Target, the C-terminal domain-containing Activator of Hsp90 ATPase homologue 1/2-like protein from Nitrososphaeraceae: MIDKDYDIIKKDIVINASVDKVFSALIDPEQLTQWFPNVATIEPRVGGKIFFRFSKEVTKEKKAHDVIGTIINIIPNKELSHTWNFTTKPDYSKETIVTWRLDQIDKDKTKLTLVHSGFTNADRLQYDEHNEGWDWYVKRLENFVETDVNGSNE

Starting binder, a nanobody (VHH): QVQLVESGGGLVQAGGSLRLSCGASGTDFEIPSMGWYRQASGKQRELVASITFFGKTDYADSVKGRFTISRDNAKNTVYLQMNSLKPEDTAVYYCKAIVFGGFGKTEYWGQGTQVTVSS

Co-folded model of the target and the binder:
Amino acid sequence: MIDKDYDIIKKDIVINASVDKVFSALIDPEQLTQWFPNVATIEPRVGGKIFFRFSKEVTKEKKAHDVIGTIINIIPNKELSHTWNFTTKPDYSKETIVTWRLDQIDKDKTKLTLVHSGFTNADRLQYDEHNEGWDWYVKRLENFVETDVNGSNE
Amino acid sequence: QVQLVESGGGLVQAGGSLRLSCGASGTDFEIPSMGWYRQASGKQRELVASITFFGKTDYADSVKGRFTISRDNAKNTVYLQMNSLKPEDTAVYYCKAIVFGGFGKTEYWGQGTQVTVSS
């Protein structure tokens, strides 16, 4: 039997917020910097560019780490898919893809599915770090959209 | 840089209890995972228990039902309640913290605290 999920990271979580609140948190730079990178820019359209910076204060190397990406697909309140390339980590694969999918359960409850794909056998360290890191950041996303930090969580 | 300080070790009779604590300082950010490892003389360091910021726990089989890990996120402090202690629990107990920055994983270790269980 073939198709093992070794080269794919998949995270599923139910978030107690509407799909529009969850989706906004994925594409609005002011919201992104509350749960994810320290600096964010994003052009929310197919072919649009993504730039994320993780500041030196949080990294082991005491230097910033940058991610660039290009949006492959964007369907409001349903899907965001983009490439994922750490320009400051030369040993990481430059061809991985992150896909965020939202399914509305009810008006105030969203199922979020994250898929990070395109890892090769040589990417084992990158895979392991991202598998653990995504657990952390997806949970921060949940906490951000469910709380009253930058908006009402009514 | 994160610094970990353990306390609560000591000498105890078999069947007794101890409570370890480990405070993290030198950080303004949330710590994704904290835990306890132990190393008996002449042996490799082994996981005892770990707990994530959101409360997910993991225990070594040898301590399940006797040890309980907990944490206070506001204080960045992790605790290990050790009950029904056995001589084979004798070891130096080390606190560990795992931090993520740009998906890079950094591990921090405490200096260790001795636990000795007499028969």
């Amino acid at each position: 039997m073939i198709d093992k999920d070794y080269d794919i990271i998949k995270k599923d979580i139910v978030i107690n917020a509407s799909v529009d609140k969850v989706f906004s948190a994925l594409i609005d730079p002011e919201q992104l910097t509350q749960w994810f990178p320290n600096v964010a820019t994003i052009e929310p359209r197919v072919g649009g560019k993504i730039f994320f910076r993780f500041s030196k204060e949080v990294t082991k190397e005491k230097k910033a780490h940058d991610v660039i990406g290009t949006i492959i697909n964007i369907i409001p309140n349903k899907e965001l898919s983009h490439t994922w390339n750490f320009t400051t980590k030369p040993d990481y694969s430059k061809e991985t893809i992150v896909t965020w999918r939202l399914d509305q359960i009810d008006k105030d409850k969203t199922k979020l599915t994250l898929v990070h794909s395109g890892f090769t056998n040589a990417d084992r360290l990158q895979y392991d770090e991202h598998n653990e890191g995504w657990d952390w950041y997806v949970k921060r996303l949940e906490n951000f959209v469910e709380t009253d930090v930058n908006g009402s969580n009514e | 840089q994160v610094q970990l300080v353990e306390s609560g070790g000591g000498l105890v009779q078999a069947g007794g209890s101890l409570r370890l604590s480990c405070g993290a300082s030198g950080t303004d950010f949330e710590i994704p995972s904290m835990g306890w490892y132990r190393q008996a003389s002449g042996k490799q360091r082994e996981l005892v228990a770990s707990i994530t910021f959101f409360g997910k726990t993991d225990y070594a089989d040898s301590v399940k039902g006797r040890f309980t890990i907990s944490r206070d996120n506001a204080k960045n402090t992790v605790y290990l309640q050790m009950n029904s202690l056995k001589p084979e629990d004798t070891a130096v107990y080390y606190c560990k913290a795992i931090v993520f920055g740009g998906f890079g994983k950094t591990e921090y270790w405490g200096q260790g605290t001795q636990v000795t269980v007499s028969s």

Residues are numbered sequentially along each chain, without an antibody numbering scheme. The site combined a helical stretch of the target, from E129 to N143, with a largely aromatic pocket and a neighbouring segment around V58 to H65. Initially, the binder's E30 (CDR1) formed a salt bridge with target R140, and its E30, P32, F53, F54 and F100 gathered around target W136. From CDR3, F103 occupied the pocket and K105 paired with target E132. All structures and binding effects described here were computed, and experiments might show otherwise.

## Variant 1: P32A+F53Y

Combining P32A in CDR1 with F53Y in CDR2 was predicted to weaken binding. Both original residues had rested against target W136, but the variant could not be placed reliably, leaving its contacts unknown and neither substitution individually accountable.

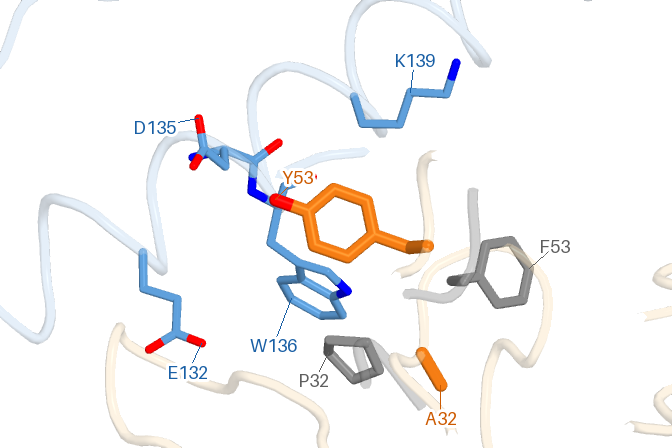
P32A+F53Y near target E132, D135, W136 and K139, with old side chains in gray, new ones in orange and target residues in blue. In every panel, a dashed line is a polar contact in that particular model; some don't hold up in repeat predictions, and the text doesn't count them.

## Variant 2: F53Y+T106Y

With F53Y+T106Y, the nanobody was predicted to bind better. Y53 retained the contact with target W136. In CDR3, T106 had only grazed target K60, whereas Y106 lay against T59 and K60. Binder V99, E107 and Y108 also gained contacts with target V58 or K60. This broader interface plausibly explained the gain, although neither substitution was isolated. Both entered the working design.

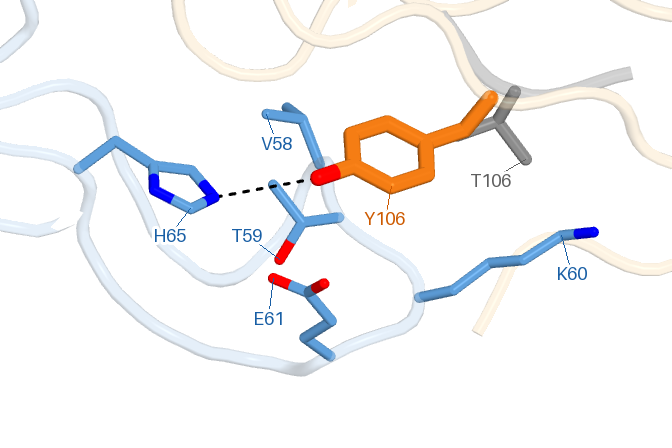
T106Y beside target V58, T59, K60, E61 and H65.

## Variant 3: G104V

G104V, in CDR3, was predicted to be helpful. Glycine had made only glancing contact with target K89, Y92 and E129, while valine settled against H65, F86 and K89, probably filling space with nonpolar surface. Binder Y106 also reached target E61, although K105 stopped resting against target E132. V104 was carried forward.

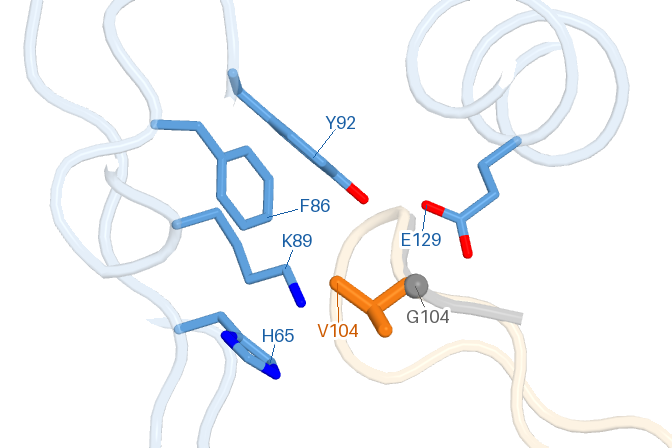
G104V among target H65, F86, K89, Y92 and E129.

## Variant 4: F100H+F103W

The CDR3 pair F100H+F103W was predicted to bind far worse. H100 hydrogen-bonded to target E132 but gave up the contacts F100 had made with G133 and W136. W103 kept its pocket contacts and added target F54, while binder Y106 lost interactions with target K60 and E61. Either reduced hydrophobic coverage or crowding in the pocket could have been responsible. The pair was discarded.

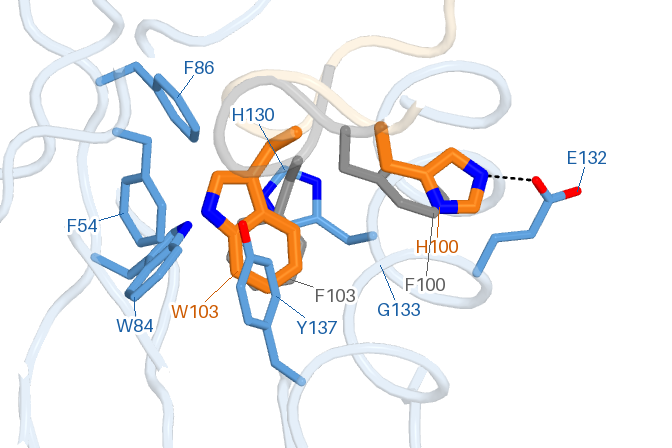
F100H+F103W with target F54, W84, F86, H130, E132, G133 and Y137.

## Variant 5: F100W

Predicted binding improved with F100W. Tryptophan preserved the contacts with target E132, G133 and W136 and extended to E129 and Y137. A broad ring system appeared to suit this helix face, where G133 has no side chain to obstruct it. A like-charge approach between binder D28 and target E57 also disappeared, though it had done so in variant 4 too. W100 joined the working design.

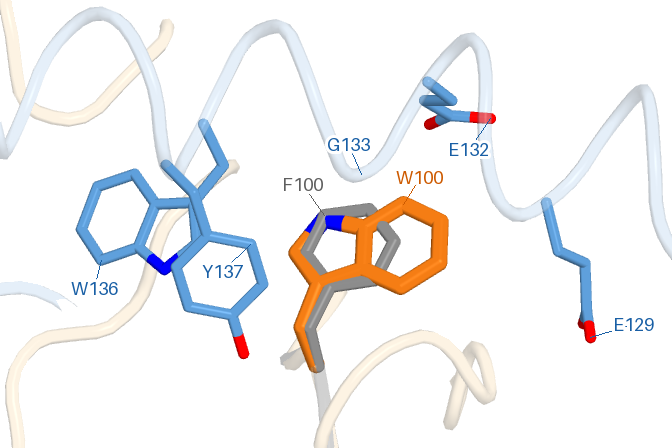
F100W against target E129, E132, G133, W136 and Y137.

## Variant 6: G101S

G101S was predicted to be harmful, so glycine stayed. This CDR3 residue only brushed the target in either form, near F54, T59 and H65. The contacts offered little explanation, but the loop may have needed the backbone freedom of glycine.

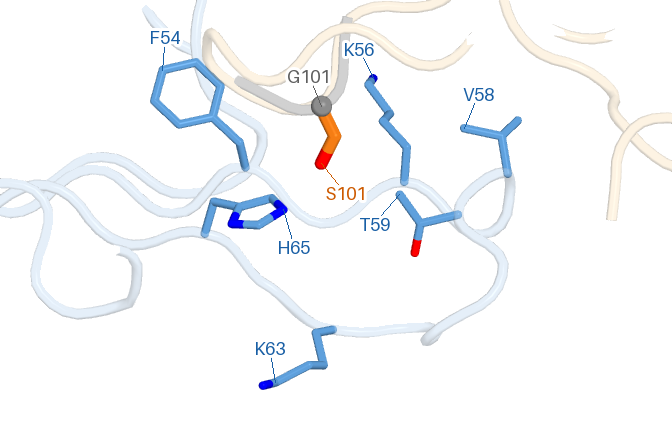
G101S near target F54, K56, V58, T59, K63 and H65.

## Variant 7: F103M

F103M was predicted to be harmless, leaving binding about the same. Methionine lost target F36 and W84 but still met F86, H130, G133, W134 and Y137, and binder W100 gained a backbone hydrogen bond to target Y137. A flexible hydrophobic chain could apparently stand in for the ring. The working design kept F103.

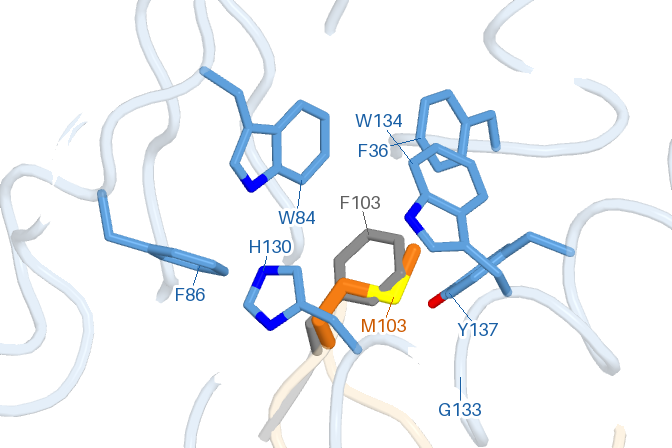
F103M amid target F36, W84, F86, H130, G133, W134 and Y137.

## Variant 8: P32A

On its own, P32A was predicted to bind far worse and was not adopted. Proline had lain against target W136, whereas the alanine variant yielded no dependable binding pose. Proline may both offer its ring to the tryptophan and hold CDR1 in shape, which would also account for variant 1.

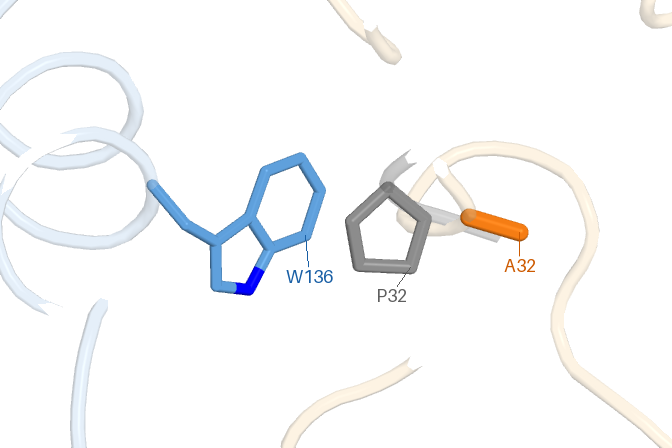
P32A near target W136, with the variant overlaid on the earlier design's pose.

## Variant 9: E107D

Shortening a CDR3 side chain through E107D lowered predicted binding. The backbone hydrogen bond to target K60 survived, and binder K105 regained close contact with target E132, so the contacts did not explain the decline. E107 remained.

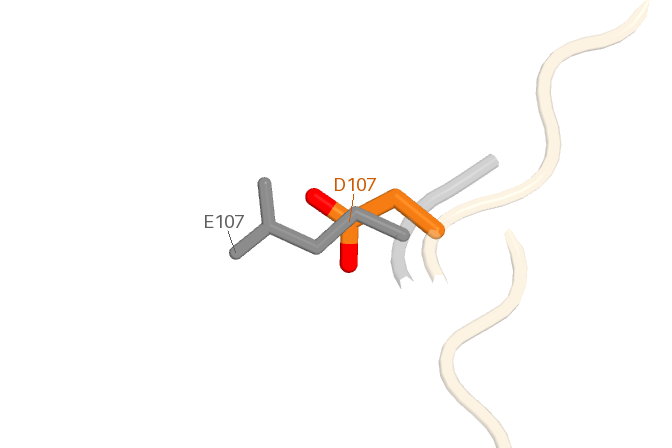
E107D, with no target residue close enough to be drawn.

## Variant 10: Y53P

Y53P was predicted to be very harmful and was rejected. Proline still touched target W136, and binder K105 again lay against target E132. The cause was not evident from these contacts, but proline removed the aromatic face and could have distorted the CDR2 backbone.

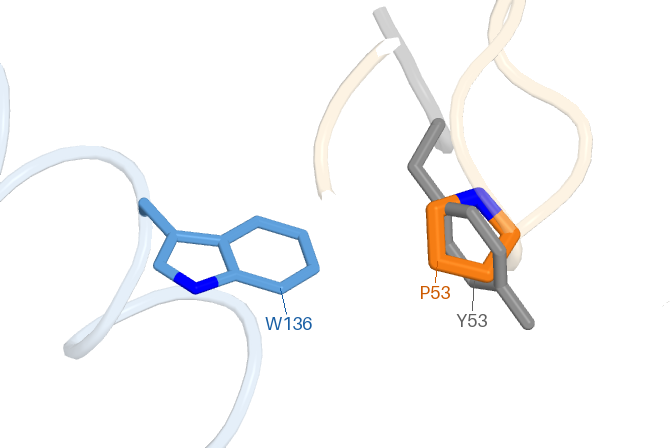
Y53P beside target W136.

## Variant 11: E30D+G101S

The variant carrying E30D+G101S was predicted to bind worse. D30 maintained both the contact with target W136 and the salt bridge to R140. S101 now hydrogen-bonded to the backbone of target S55, but binder K105 lost its backbone hydrogen bond to target E129. Since G101S alone had been unfavourable, the effect of E30D remained unresolved. Neither was kept.

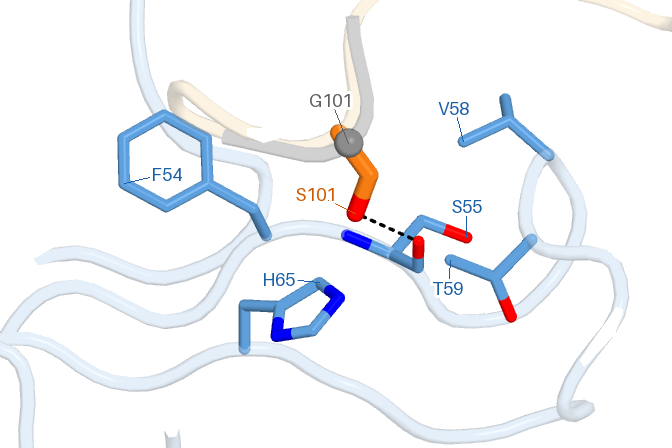
G101S near target F54, S55, V58, T59 and H65.

## Variant 12: P32A+V99F

A large loss of predicted binding followed P32A+V99F. A32 had no stable contact with the target, and F99 in CDR3 merely skimmed target V58, as valine had. Binder I31 and Y53 found new contacts, but the binder's F29, E30 and F54 lost interactions with target V58, R140 and W136, respectively. P32A could have sufficed to cause the decline, so V99F could not be judged. The working design was unchanged.

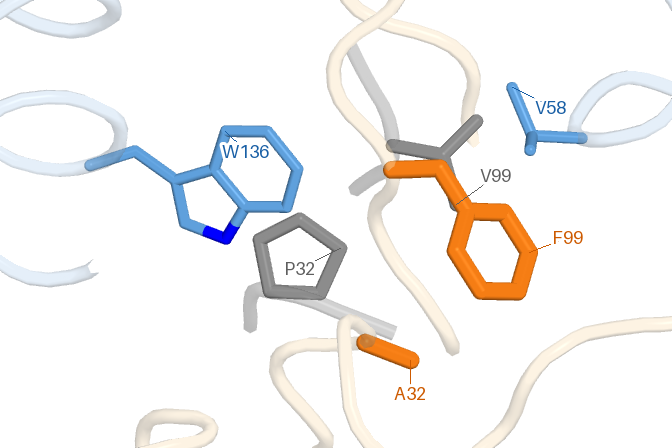
P32A+V99F with target V58 and W136.

## Variant 13: G102S

G102S, in CDR3, was predicted to bind far worse. Glycine had formed a backbone hydrogen bond to target Y137; serine instead bonded through its backbone to K89 and pressed against target F54, H65 and F86. Binder V104 and Y106 lost interactions with target H65, and K105 lost its bond to target E129. Even a small side chain seemed to rearrange the loop, and G102 was retained.

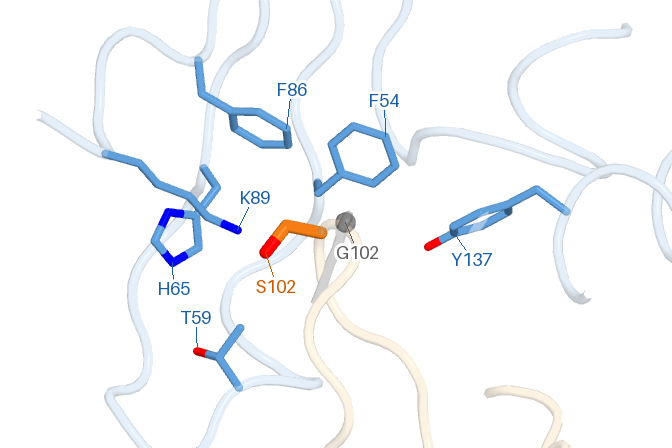
G102S among target F54, T59, H65, F86, K89 and Y137.

## Variant 14: Y53K

Y53K was predicted to be harmful, and tyrosine stayed. Lysine still lay against target W136, so no lost contact accounted for the result. Together with Y53P, it suggested that an aromatic ring suited this position better than a flexible charged chain or a proline.

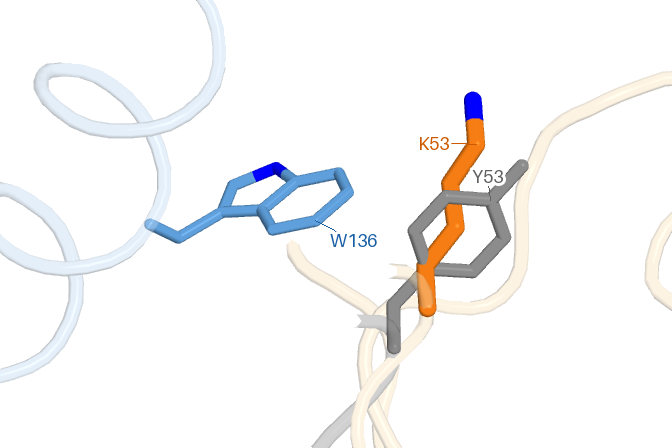
Y53K beside target W136.

## Variant 15: F29V+Y108H

Worse binding was predicted for F29V+Y108H. In CDR1, V29 still touched target V58. In CDR3, Y108 had lain along target K60 and hydrogen-bonded to the backbone of V58, whereas H108 only grazed V58. Those losses offered a likely explanation, though the smaller residue at position 29 may have contributed. Neither substitution was adopted.

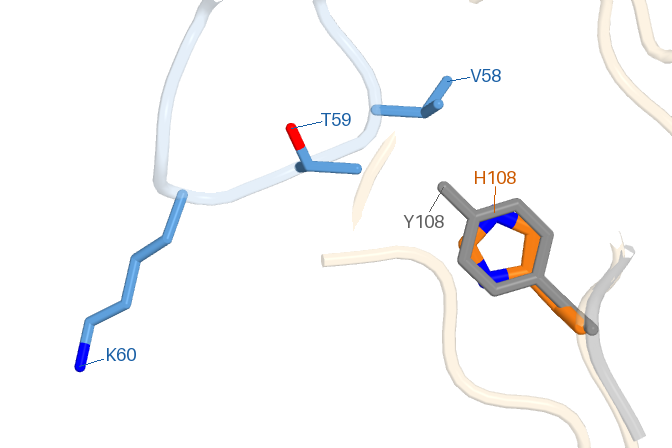
Y108H near target V58, T59 and K60.

## The final design and the target's preferences

The best design overall was variant 5, which carried F53Y+F100W+G104V+T106Y. It was predicted to bind far better than the starting nanobody, with a confidently modelled interface.

Final sequence: QVQLVESGGGLVQAGGSLRLSCGASGTDFEIPSMGWYRQASGKQRELVASITYFGKTDYADSVKGRFTISRDNAKNTVYLQMNSLKPEDTAVYYCKAIVWGGFVKYEYWGQGTQVTVSS

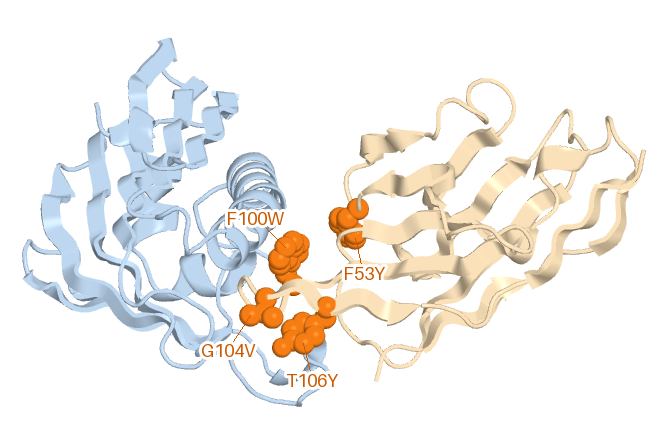
The whole final complex, with the target in pale blue, the binder in pale orange and side chains that differ from the start as orange spheres.

The predictions favoured a binder that surrounded target W136 with rings: proline at 32, aromatic residues at 53 and 54, and tryptophan at 100. The pocket around target F86, W134 and Y137 took a hydrophobic side chain at binder position 103, either phenylalanine or methionine, with valine at 104 alongside. Tyrosines at 106 and 108 covered target V58 to E61, although each was examined only in a paired substitution. Salt bridges from binder E30 and K105 to target R140 and E132 completed the interface, but their importance was not tested separately.

The predictions argued against replacing the glycines at 101 and 102 with serine, exchanging P32 for alanine, placing proline or lysine at 53, or shortening E107. They also disfavoured the pairs F100H+F103W and F29V+Y108H. Overall, they favoured added nonpolar contact that preserved the loop shapes, while a new hydrogen bond was no guarantee of improvement.